# A minibinder on the surface of RsbW

The surface we are looking at belongs to RsbW, a serine-protein kinase from Tissierellia. It combines an acidic helical stretch, a neighbouring helix with exposed hydrophobic side chains, and the edge of a strand. Our binder has 71 residues, with an N-terminal loop and three helices.

The target sequence: MNDKIELKLPSKPEYISLIRLTASSIANNIDLNVDEIEDIKVCISEACINVLNFADTEEINVLFNLKEDGIYIEIKDVLEDIPEDVEHSKQGIMGLLIINSLMDSVEFKDSHIIMIKYI

The starting binder: RRENDNENSKVLLRFGKLTPEERKREFGEFDKYLRYRFGSGDEPEAVRLRKRIYNKAQAAVAKRKEQLRAQ

A model of the two together, with the target as the first chain:
Amino acid sequence: MNDKIELKLPSKPEYISLIRLTASSIANNIDLNVDEIEDIKVCISEACINVLNFADTEEINVLFNLKEDGIYIEIKDVLEDIPEDVEHSKQGIMGLLIINSLMDSVEFKDSHIIMIKYI
Amino acid sequence: RRENDNENSKVLLRFGKLTPEERKREFGEFDKYLRYRFGSGDEPEAVRLRKRIYNKAQAAVAKRKEQLRAQ
């Protein structure tokens, strides 16, 4: 299995809920429990908030890749190394803490975050 | 099912290495973040999130203590 679902949305906070609903719909069809699905949804929110706060972009770009071993969630323009002297710096650090704590694997590649929940 | 094995482990191991005082400070900053994100922190998602992170941090402390005893 290697199903890919891509969302390209305006970079606005009101569209985060659509991404969360999409993730919930996808995750309900695989062997994940309620806590794992809720963890995915909150981590998506934290990653999208990072884009809203720190990225100079008009879009939120999300790729869901449903593989045999889990769900892979890529979000473009998530900043890993948040400067200490910018607005929302502390909040961004806490957002990344949540993501790193709840997801099974977290990688940053080419300005994308890749979040993985294994099944 | 497969256990988590990489970057989350590094973050959780750092919690295990913190002194009790340092952990209290980190949870203080985390609690401020929850109030910023969710208001009073009484929203169901905020309550769940706090519990999830606290439990993972406590598990990391316990795991660190076991590793030190095994050395």

Every structure and outcome here is a computer prediction, with no laboratory measurement behind it. Each round changes the binder and compares the result with the current lead, the best design so far.

## Helices 2 and 3 across the target's face

We begin with Asn8→Ala, Phe30→Gln and Arg48→Leu, which together are predicted to be severely damaging. In the starting binder, loop residue Asn8 touches target Asn100, Phe30 in helix 2 covers target Met94 and Ile98, and Arg48 in helix 3 forms salt bridges with target Asp35 and Asp39. The variant cannot be placed reliably. Losing both hydrophobic cover and charge pairing is a plausible cause.

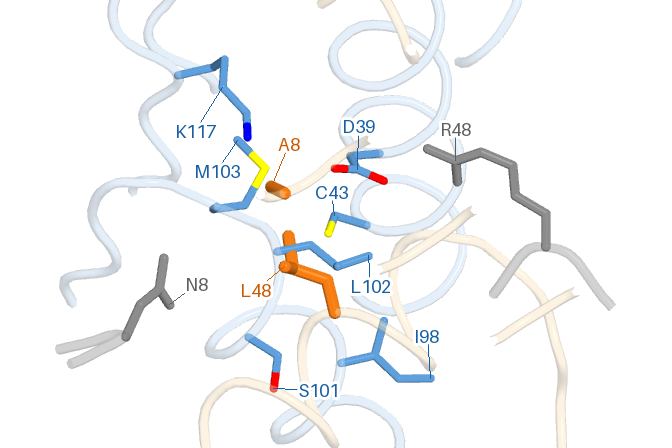
Arg48→Leu and Asn8→Ala, overlaid on the earlier pose near target Asp39, Ile98 and Leu102, with old side chains gray, new ones orange and target residues blue. Only one of the repeated predictions is pictured each time, with dashes for its possible hydrogen bonds; a bond that most other predictions lack is treated as absent in the text.

Next come Leu49→Ile and Gln58→Lys in helix 3, and predicted affinity decreases sharply. Leu49 rests against target Val42 and Ile98, whereas isoleucine meets Leu102 in a shifted pose. Position 58 has no lasting contact either way. Isoleucine's branching near the backbone may fit poorly, although the added charge could also matter.

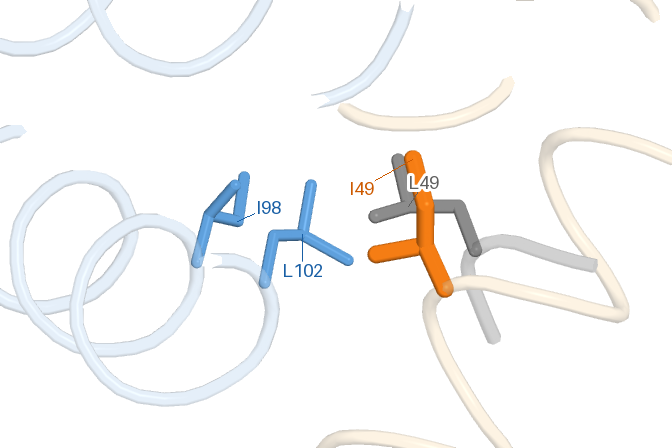
Leu49→Ile, superimposed beside target Ile98 and Leu102.

Phe30→Glu, Arg52→Asn and Lys56→Glu are predicted to impair binding. In a different pose, Glu30 hydrogen-bonds to target Ser101, away from the hydrophobic pair that phenylalanine covers. In helix 3, Asn52 loses the salt bridge to target Asp39, and Glu56 gives up target Ser101 and Leu102. All three make the binder more negative, which probably suits this acidic surface badly.

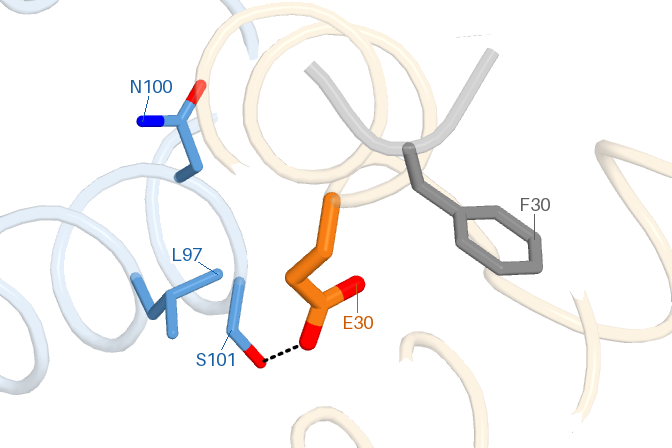
Phe30→Glu, superimposed near target Leu97, Asn100 and Ser101.

The combination Arg37→Ile, Glu45→Val and Ile53→Phe is predicted to be deleterious. Helix 2 loses the salt bridge from Arg37 to target Glu46. In helix 3, Val45 removes a like-charge encounter with target Glu38, but also a salt bridge to target Arg20. As the pose shifts, position 53 moves from target Leu102 to Leu97. The new hydrophobic contacts apparently do not compensate.

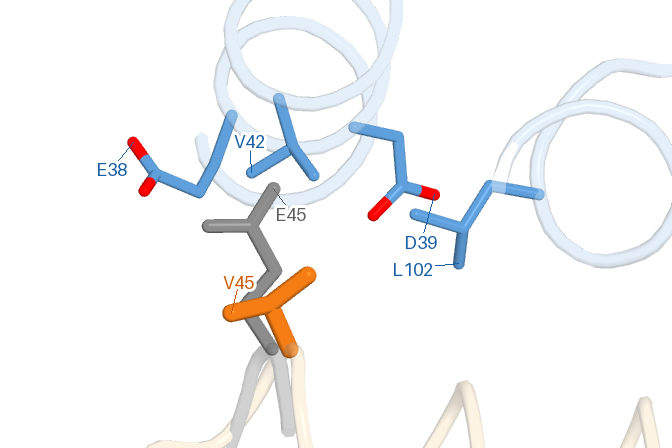
Glu45→Val, superimposed among target Glu38, Asp39, Val42 and Leu102.

## The margins of the interface

Asp5→Asn in the loop and Gly16→Ala in helix 1 are predicted to be beneficial, and this becomes the current lead. Residue 5 only grazes target Asp104 before and after, and residue 16 makes no steady contact. The contacts therefore do not explain the gain. Removing a negative charge near an aspartate might help, as might alanine's greater preference for helices.

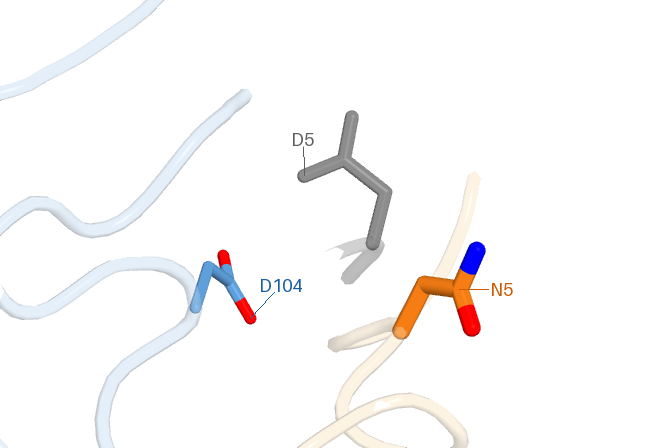
Asp5→Asn, superimposed beside target Asp104.

## Around the target's hydrophobic helix

With Ile53→Phe and Lys56→Phe, predicted affinity decreases steeply. In the current lead, Ile53 lies against target Ile98 and Leu102, and Lys56 against Leu102. The rings instead reach target Leu97 and Asn100, respectively, and the binder shifts. Both variants containing Phe53 fare worse, suggesting limited room, though neither tests it alone.

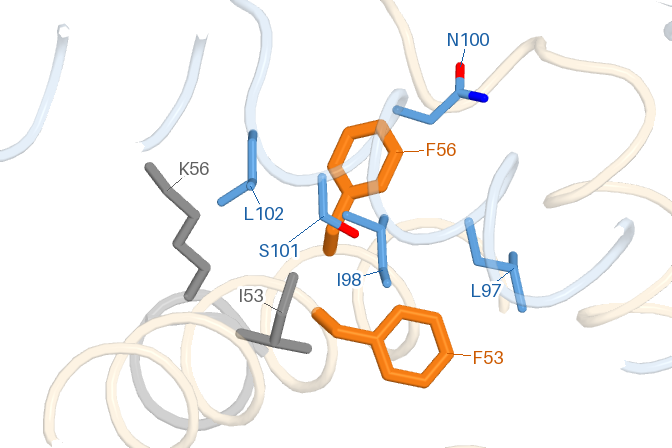
Ile53→Phe and Lys56→Phe near target Leu97, Ile98, Asn100 and Leu102.

Tyr36→Leu and Lys56→Gln are predicted to be very harmful. Tyr36, in helix 2, hydrogen-bonds to target His88 and touches Gln91, while leucine holds neither. Gln56 moves from target Leu102 to Ser101 in a displaced pose. Lysine may be useful for combining a long nonpolar stem with a positive tip.

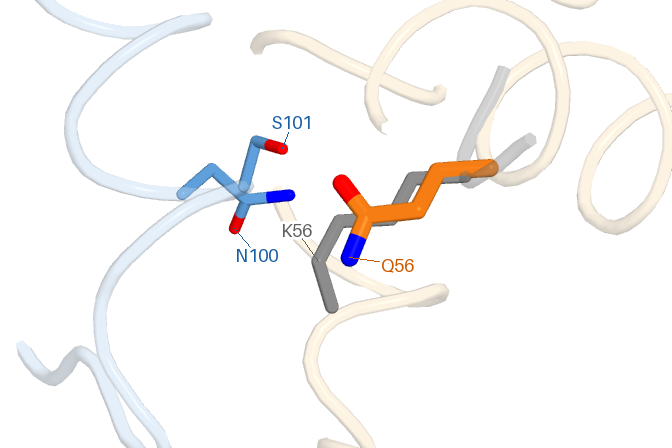
Lys56→Gln, superimposed near target Asn100 and Ser101.

Now take Asn4→Tyr, Ser9→Leu and Glu45→Val, a set predicted to impair binding greatly. In the loop, Tyr4 loses asparagine's faint contacts with target Glu36 and Asp104. Leu9 reaches target Val106 and Phe108 but sacrifices serine's hydrogen bond to the backbone of target Asn100. Val45 again forfeits its salt bridge, and the pose moves. Added hydrophobic bulk seems a poor substitute for these polar interactions.

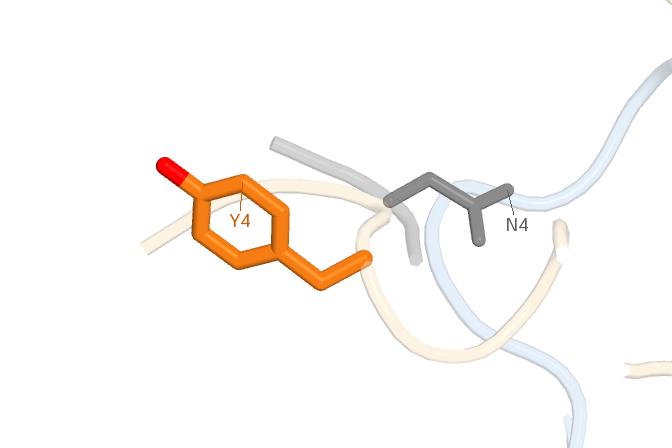
Asn4→Tyr, superimposed, with no target residue close enough to draw.

Phe30→Pro, Arg37→Gln and Leu49→Phe are predicted to be neutral, so the current lead stays. Pro30 leaves target Met94 and Ile98. Gln37 replaces the salt bridge to target Glu46 with a hydrogen bond, and Phe49 keeps target Val42 while exchanging Ile98 for Glu38. The shifted pose also pairs binder Lys10 with target Asp81, so gains may offset losses.

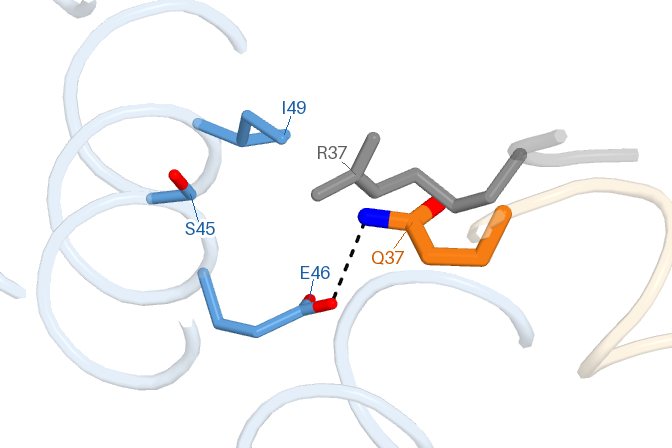
Arg37→Gln beside target Ser45, Glu46 and Ile49.

The pair Tyr33→Ile and Lys56→Leu is predicted to be highly deleterious. Tyr33, in helix 2, hydrogen-bonds to target Glu46 while lying against Gln91, Met94 and Ile98. Isoleucine retains only Met94. Leu56 slides from target Leu102 to Asn100 and Ser101 as the binder moves. Tyrosine's ring and hydroxyl look well matched to this mixed patch, but its contribution is not isolated.

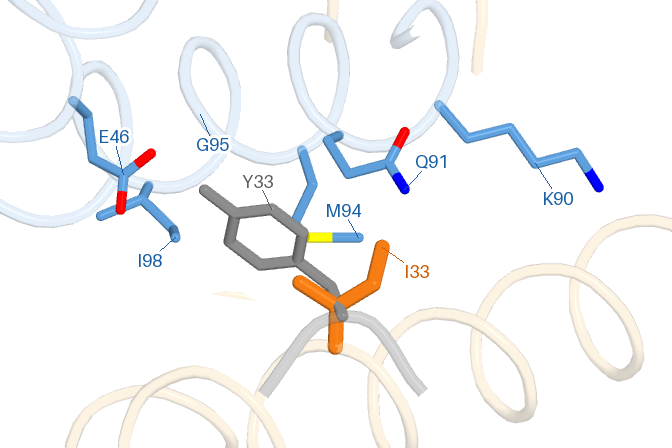
Tyr33→Ile among target Glu46, Gln91, Met94 and Ile98.

## Helix 3 away from the contact surface

For Asn55→Asp and Gln58→Glu, predicted affinity increases, and we carry both forward. Neither position touches the target steadily, before or after. Yet the pose shifts: binder Ser9 hydrogen-bonds to target Asn100, and binder Lys10 meets target Glu80 and Asp81. The Glu45 bridge to target Arg20 disappears, so it seems dispensable. The effect appears indirect, and local contacts cannot explain it.

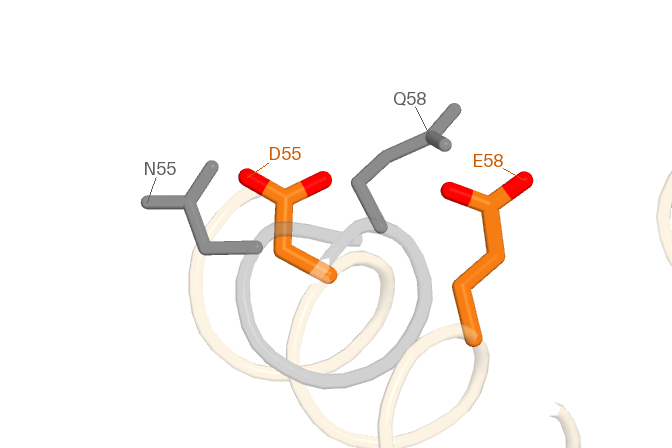
Asn55→Asp and Gln58→Glu, with no target residue close enough to draw.

## The N-terminal loop and the strand edge

Asn4→Pro, Glu7→Pro and Leu13→Ala are predicted to be advantageous, giving a new current lead. Asn4 hydrogen-bonds to the backbone of target Asn100 and Met103, whereas proline nestles against Met103 and Asp104. Loop position 7 and helix 1 position 13 have no steady contact in either form. The prolines may stiffen the loop in a useful shape, though no single change can take the credit.

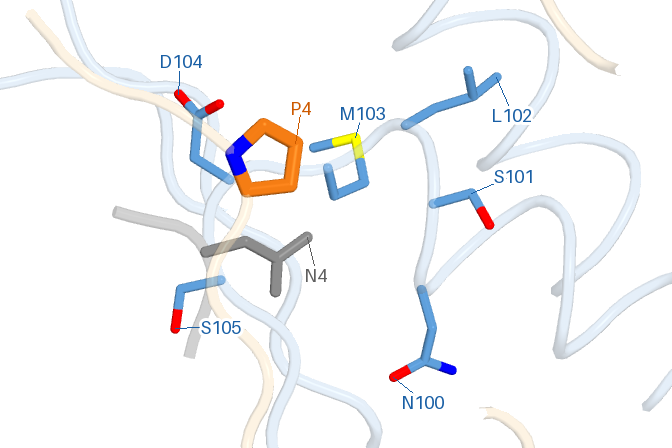
Asn4→Pro beside target Asn100, Met103 and Asp104.

Asn6→Asp with Leu34→Lys is predicted to be severely damaging. In the current lead, Asn6 hydrogen-bonds to the backbone of target Asn100, Met103 and Val106, and Leu34 in helix 2 touches target Ile98. No dependable pose emerges for the variant. Aspartate lacks asparagine's hydrogen-bond donor, and lysine brings charge to a hydrophobic contact, so either could contribute.

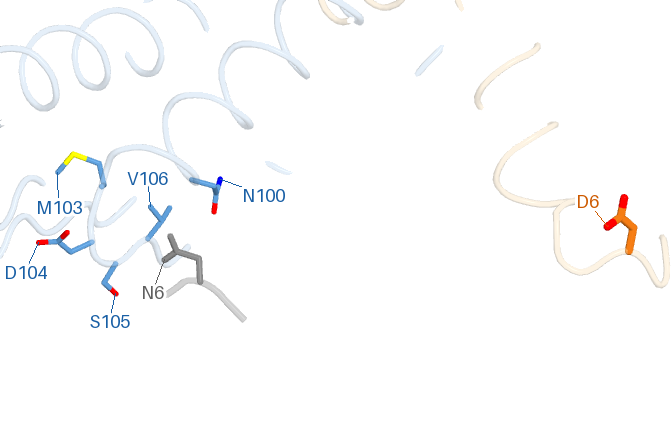
Asn6→Asp, overlaid on the earlier pose near target Asn100, Met103 and Val106.

Ser9→Arg and Leu12→Pro are predicted to impair binding heavily. Ser9 hydrogen-bonds to target Asn100, and Leu12 in helix 1 leans on that same residue. Their replacements merely brush the surface, and the shifted loop loses backbone hydrogen bonds. Arginine may be too large here, and proline probably disturbs the helix.

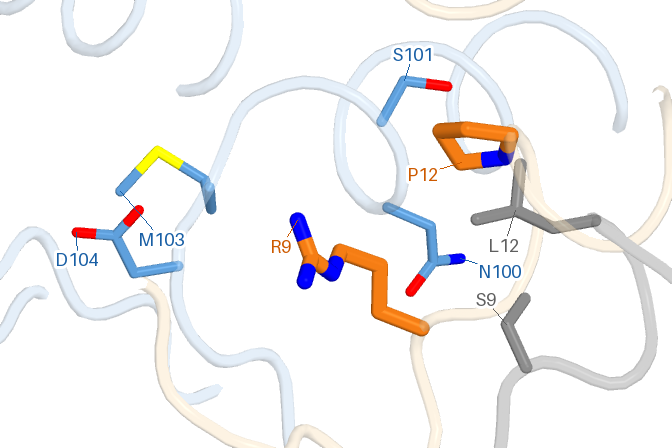
Ser9→Arg and Leu12→Pro, superimposed near target Asn100, Ser101, Met103 and Asp104.

## The hydrophobic patch and the loop beside it

Phe30→Met and Ala57→Thr are predicted to be tolerated, leaving the current lead in place. Methionine covers target Met94, Leu97 and Ile98 just as phenylalanine does, and Thr57 in helix 3 keeps alanine's contact with target Leu97. A flexible nonpolar chain can apparently stand in for the ring.

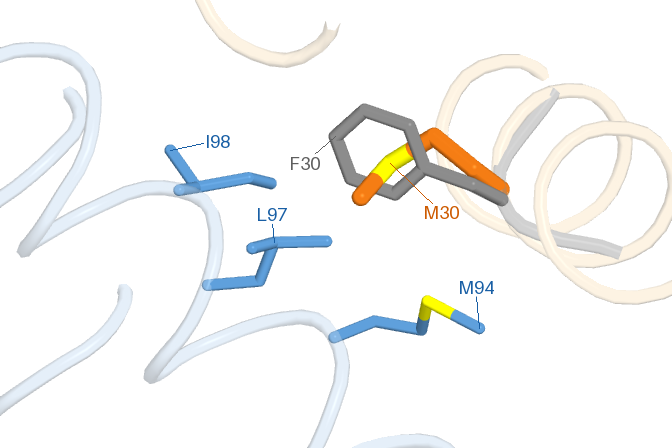
Phe30→Met against target Met94, Leu97 and Ile98.

With Pro4→Met, Glu26→Ile and Phe38→His, predicted affinity decreases. Met4 only skims target Met103 and Asp104, and binder residues 5 and 6 lose hydrogen bonds to the target backbone. Position 26 grazes target Met94 either way. In helix 2, His38 keeps target Val42 and gains a hydrogen bond to Glu46, but loses Ile98. The result fits the idea that proline organizes the loop, without proving it.

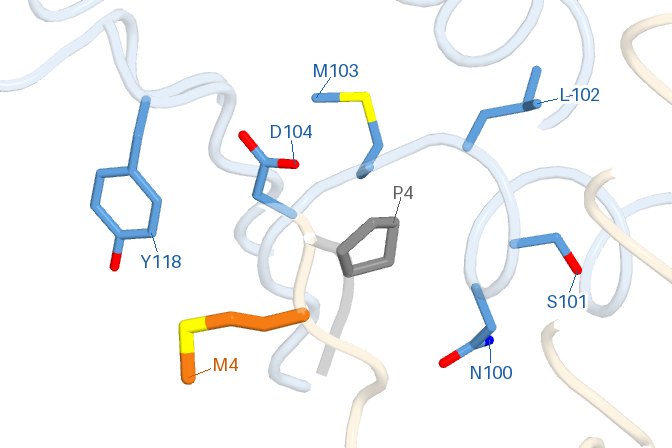
Pro4→Met near target Met103, Asp104 and Tyr118.

Asn6→Asp and Arg52→Lys are predicted to be harmful. Lys52 preserves arginine's salt bridges to target Asp35 and Asp39. Asp6, however, loses its hydrogen bonds and only brushes target Asn100 and Val106. That makes position 6 the likelier cause, since aspartate cannot donate to backbone carbonyls.

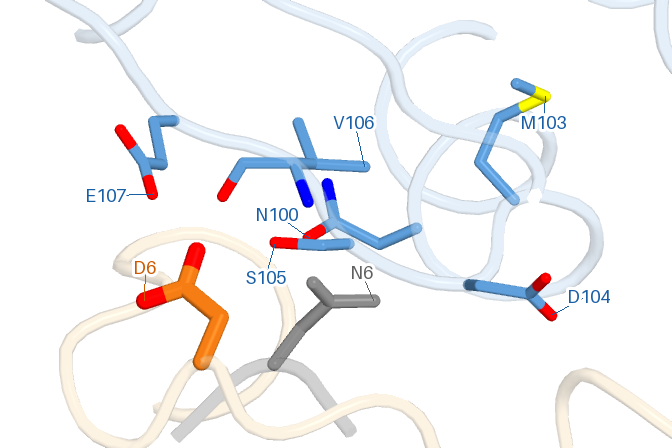
Asn6→Asp near target Asn100, Met103, Ser105 and Val106.

The changes Val11→Gln, Phe30→Trp and Ala60→Ile are predicted to be strongly deleterious. In helix 1, Gln11 keeps target Leu96 and Leu97 but loses Asn100. Trp30 holds only target Met94, giving up Leu97 and Ile98, and Ile60 in helix 3 loosens alanine's contact with target Ser101. All three are larger, so crowding may be prying the surfaces apart.

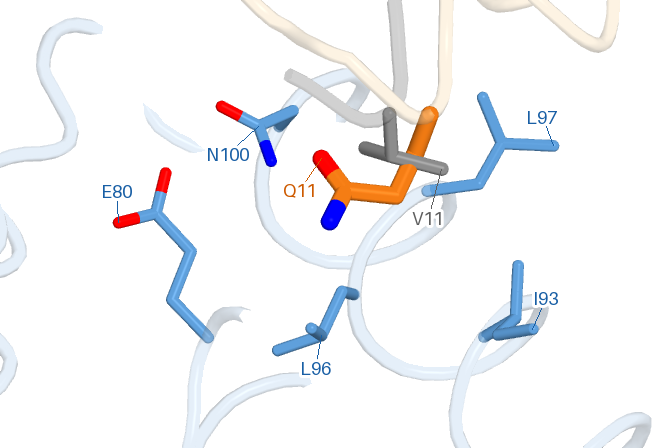
Val11→Gln near target Leu96, Leu97 and Asn100.

Phe15→Asn and Phe30→His are predicted to impair binding. Phe15, in helix 1, spans target Ile93, Met94 and Leu97, while asparagine retains only Leu97. His30 keeps just Met94 of phenylalanine's three target partners. Smaller, more polar side chains probably cover this greasy patch less well.

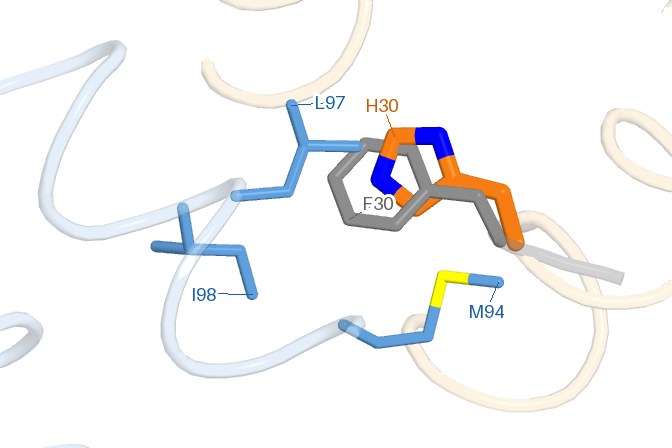
Phe30→His beside target Met94, Leu97 and Ile98.

## The assembled interface

The best design overall carries Asn4→Pro, Asp5→Asn, Glu7→Pro, Leu13→Ala, Gly16→Ala, Asn55→Asp and Gln58→Glu. Its interface is modelled with confidence, and its predicted binding is far better than that of the starting binder.

Its sequence: RREPNNPNSKVLARFAKLTPEERKREFGEFDKYLRYRFGSGDEPEAVRLRKRIYDKAEAAVAKRKEQLRAQ

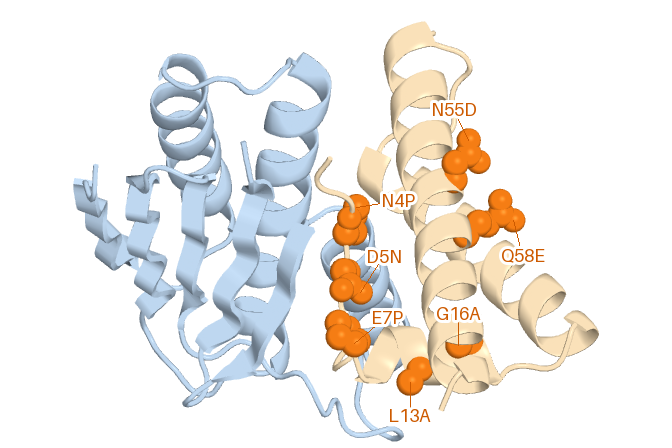
The whole complex, with the target pale blue, the binder pale orange and side chains that differ from the start as orange spheres.

So what does this target want? Most evidence comes from grouped changes, but the predictions favor hydrophobic cover over target Ile93, Met94, Leu97 and Ile98, supplied by binder Val11, Phe15, Leu34, Phe38, Ile53 and phenylalanine or methionine at 30. They also favor Leu49 against target Val42 and Lys56 along target Leu102.

On the acidic side, they favor binder Arg48 and Arg52 facing target Asp35 and Asp39. Target Glu46 is served by binder Tyr33 and by arginine, or perhaps glutamine, at 37. Near the strand edge, the preferred loop has prolines at 4 and 7, a backbone hydrogen bond from Asn5, a donating amide at Asn6 and a small hydroxyl at Ser9.

The predictions argue against aspartate at binder position 6, bulk at 9 or 53, polar residues or tryptophan at 30, and replacing Tyr33 or Lys56. They favor keeping the helical contacts intact while adjusting the loop and positions away from the target.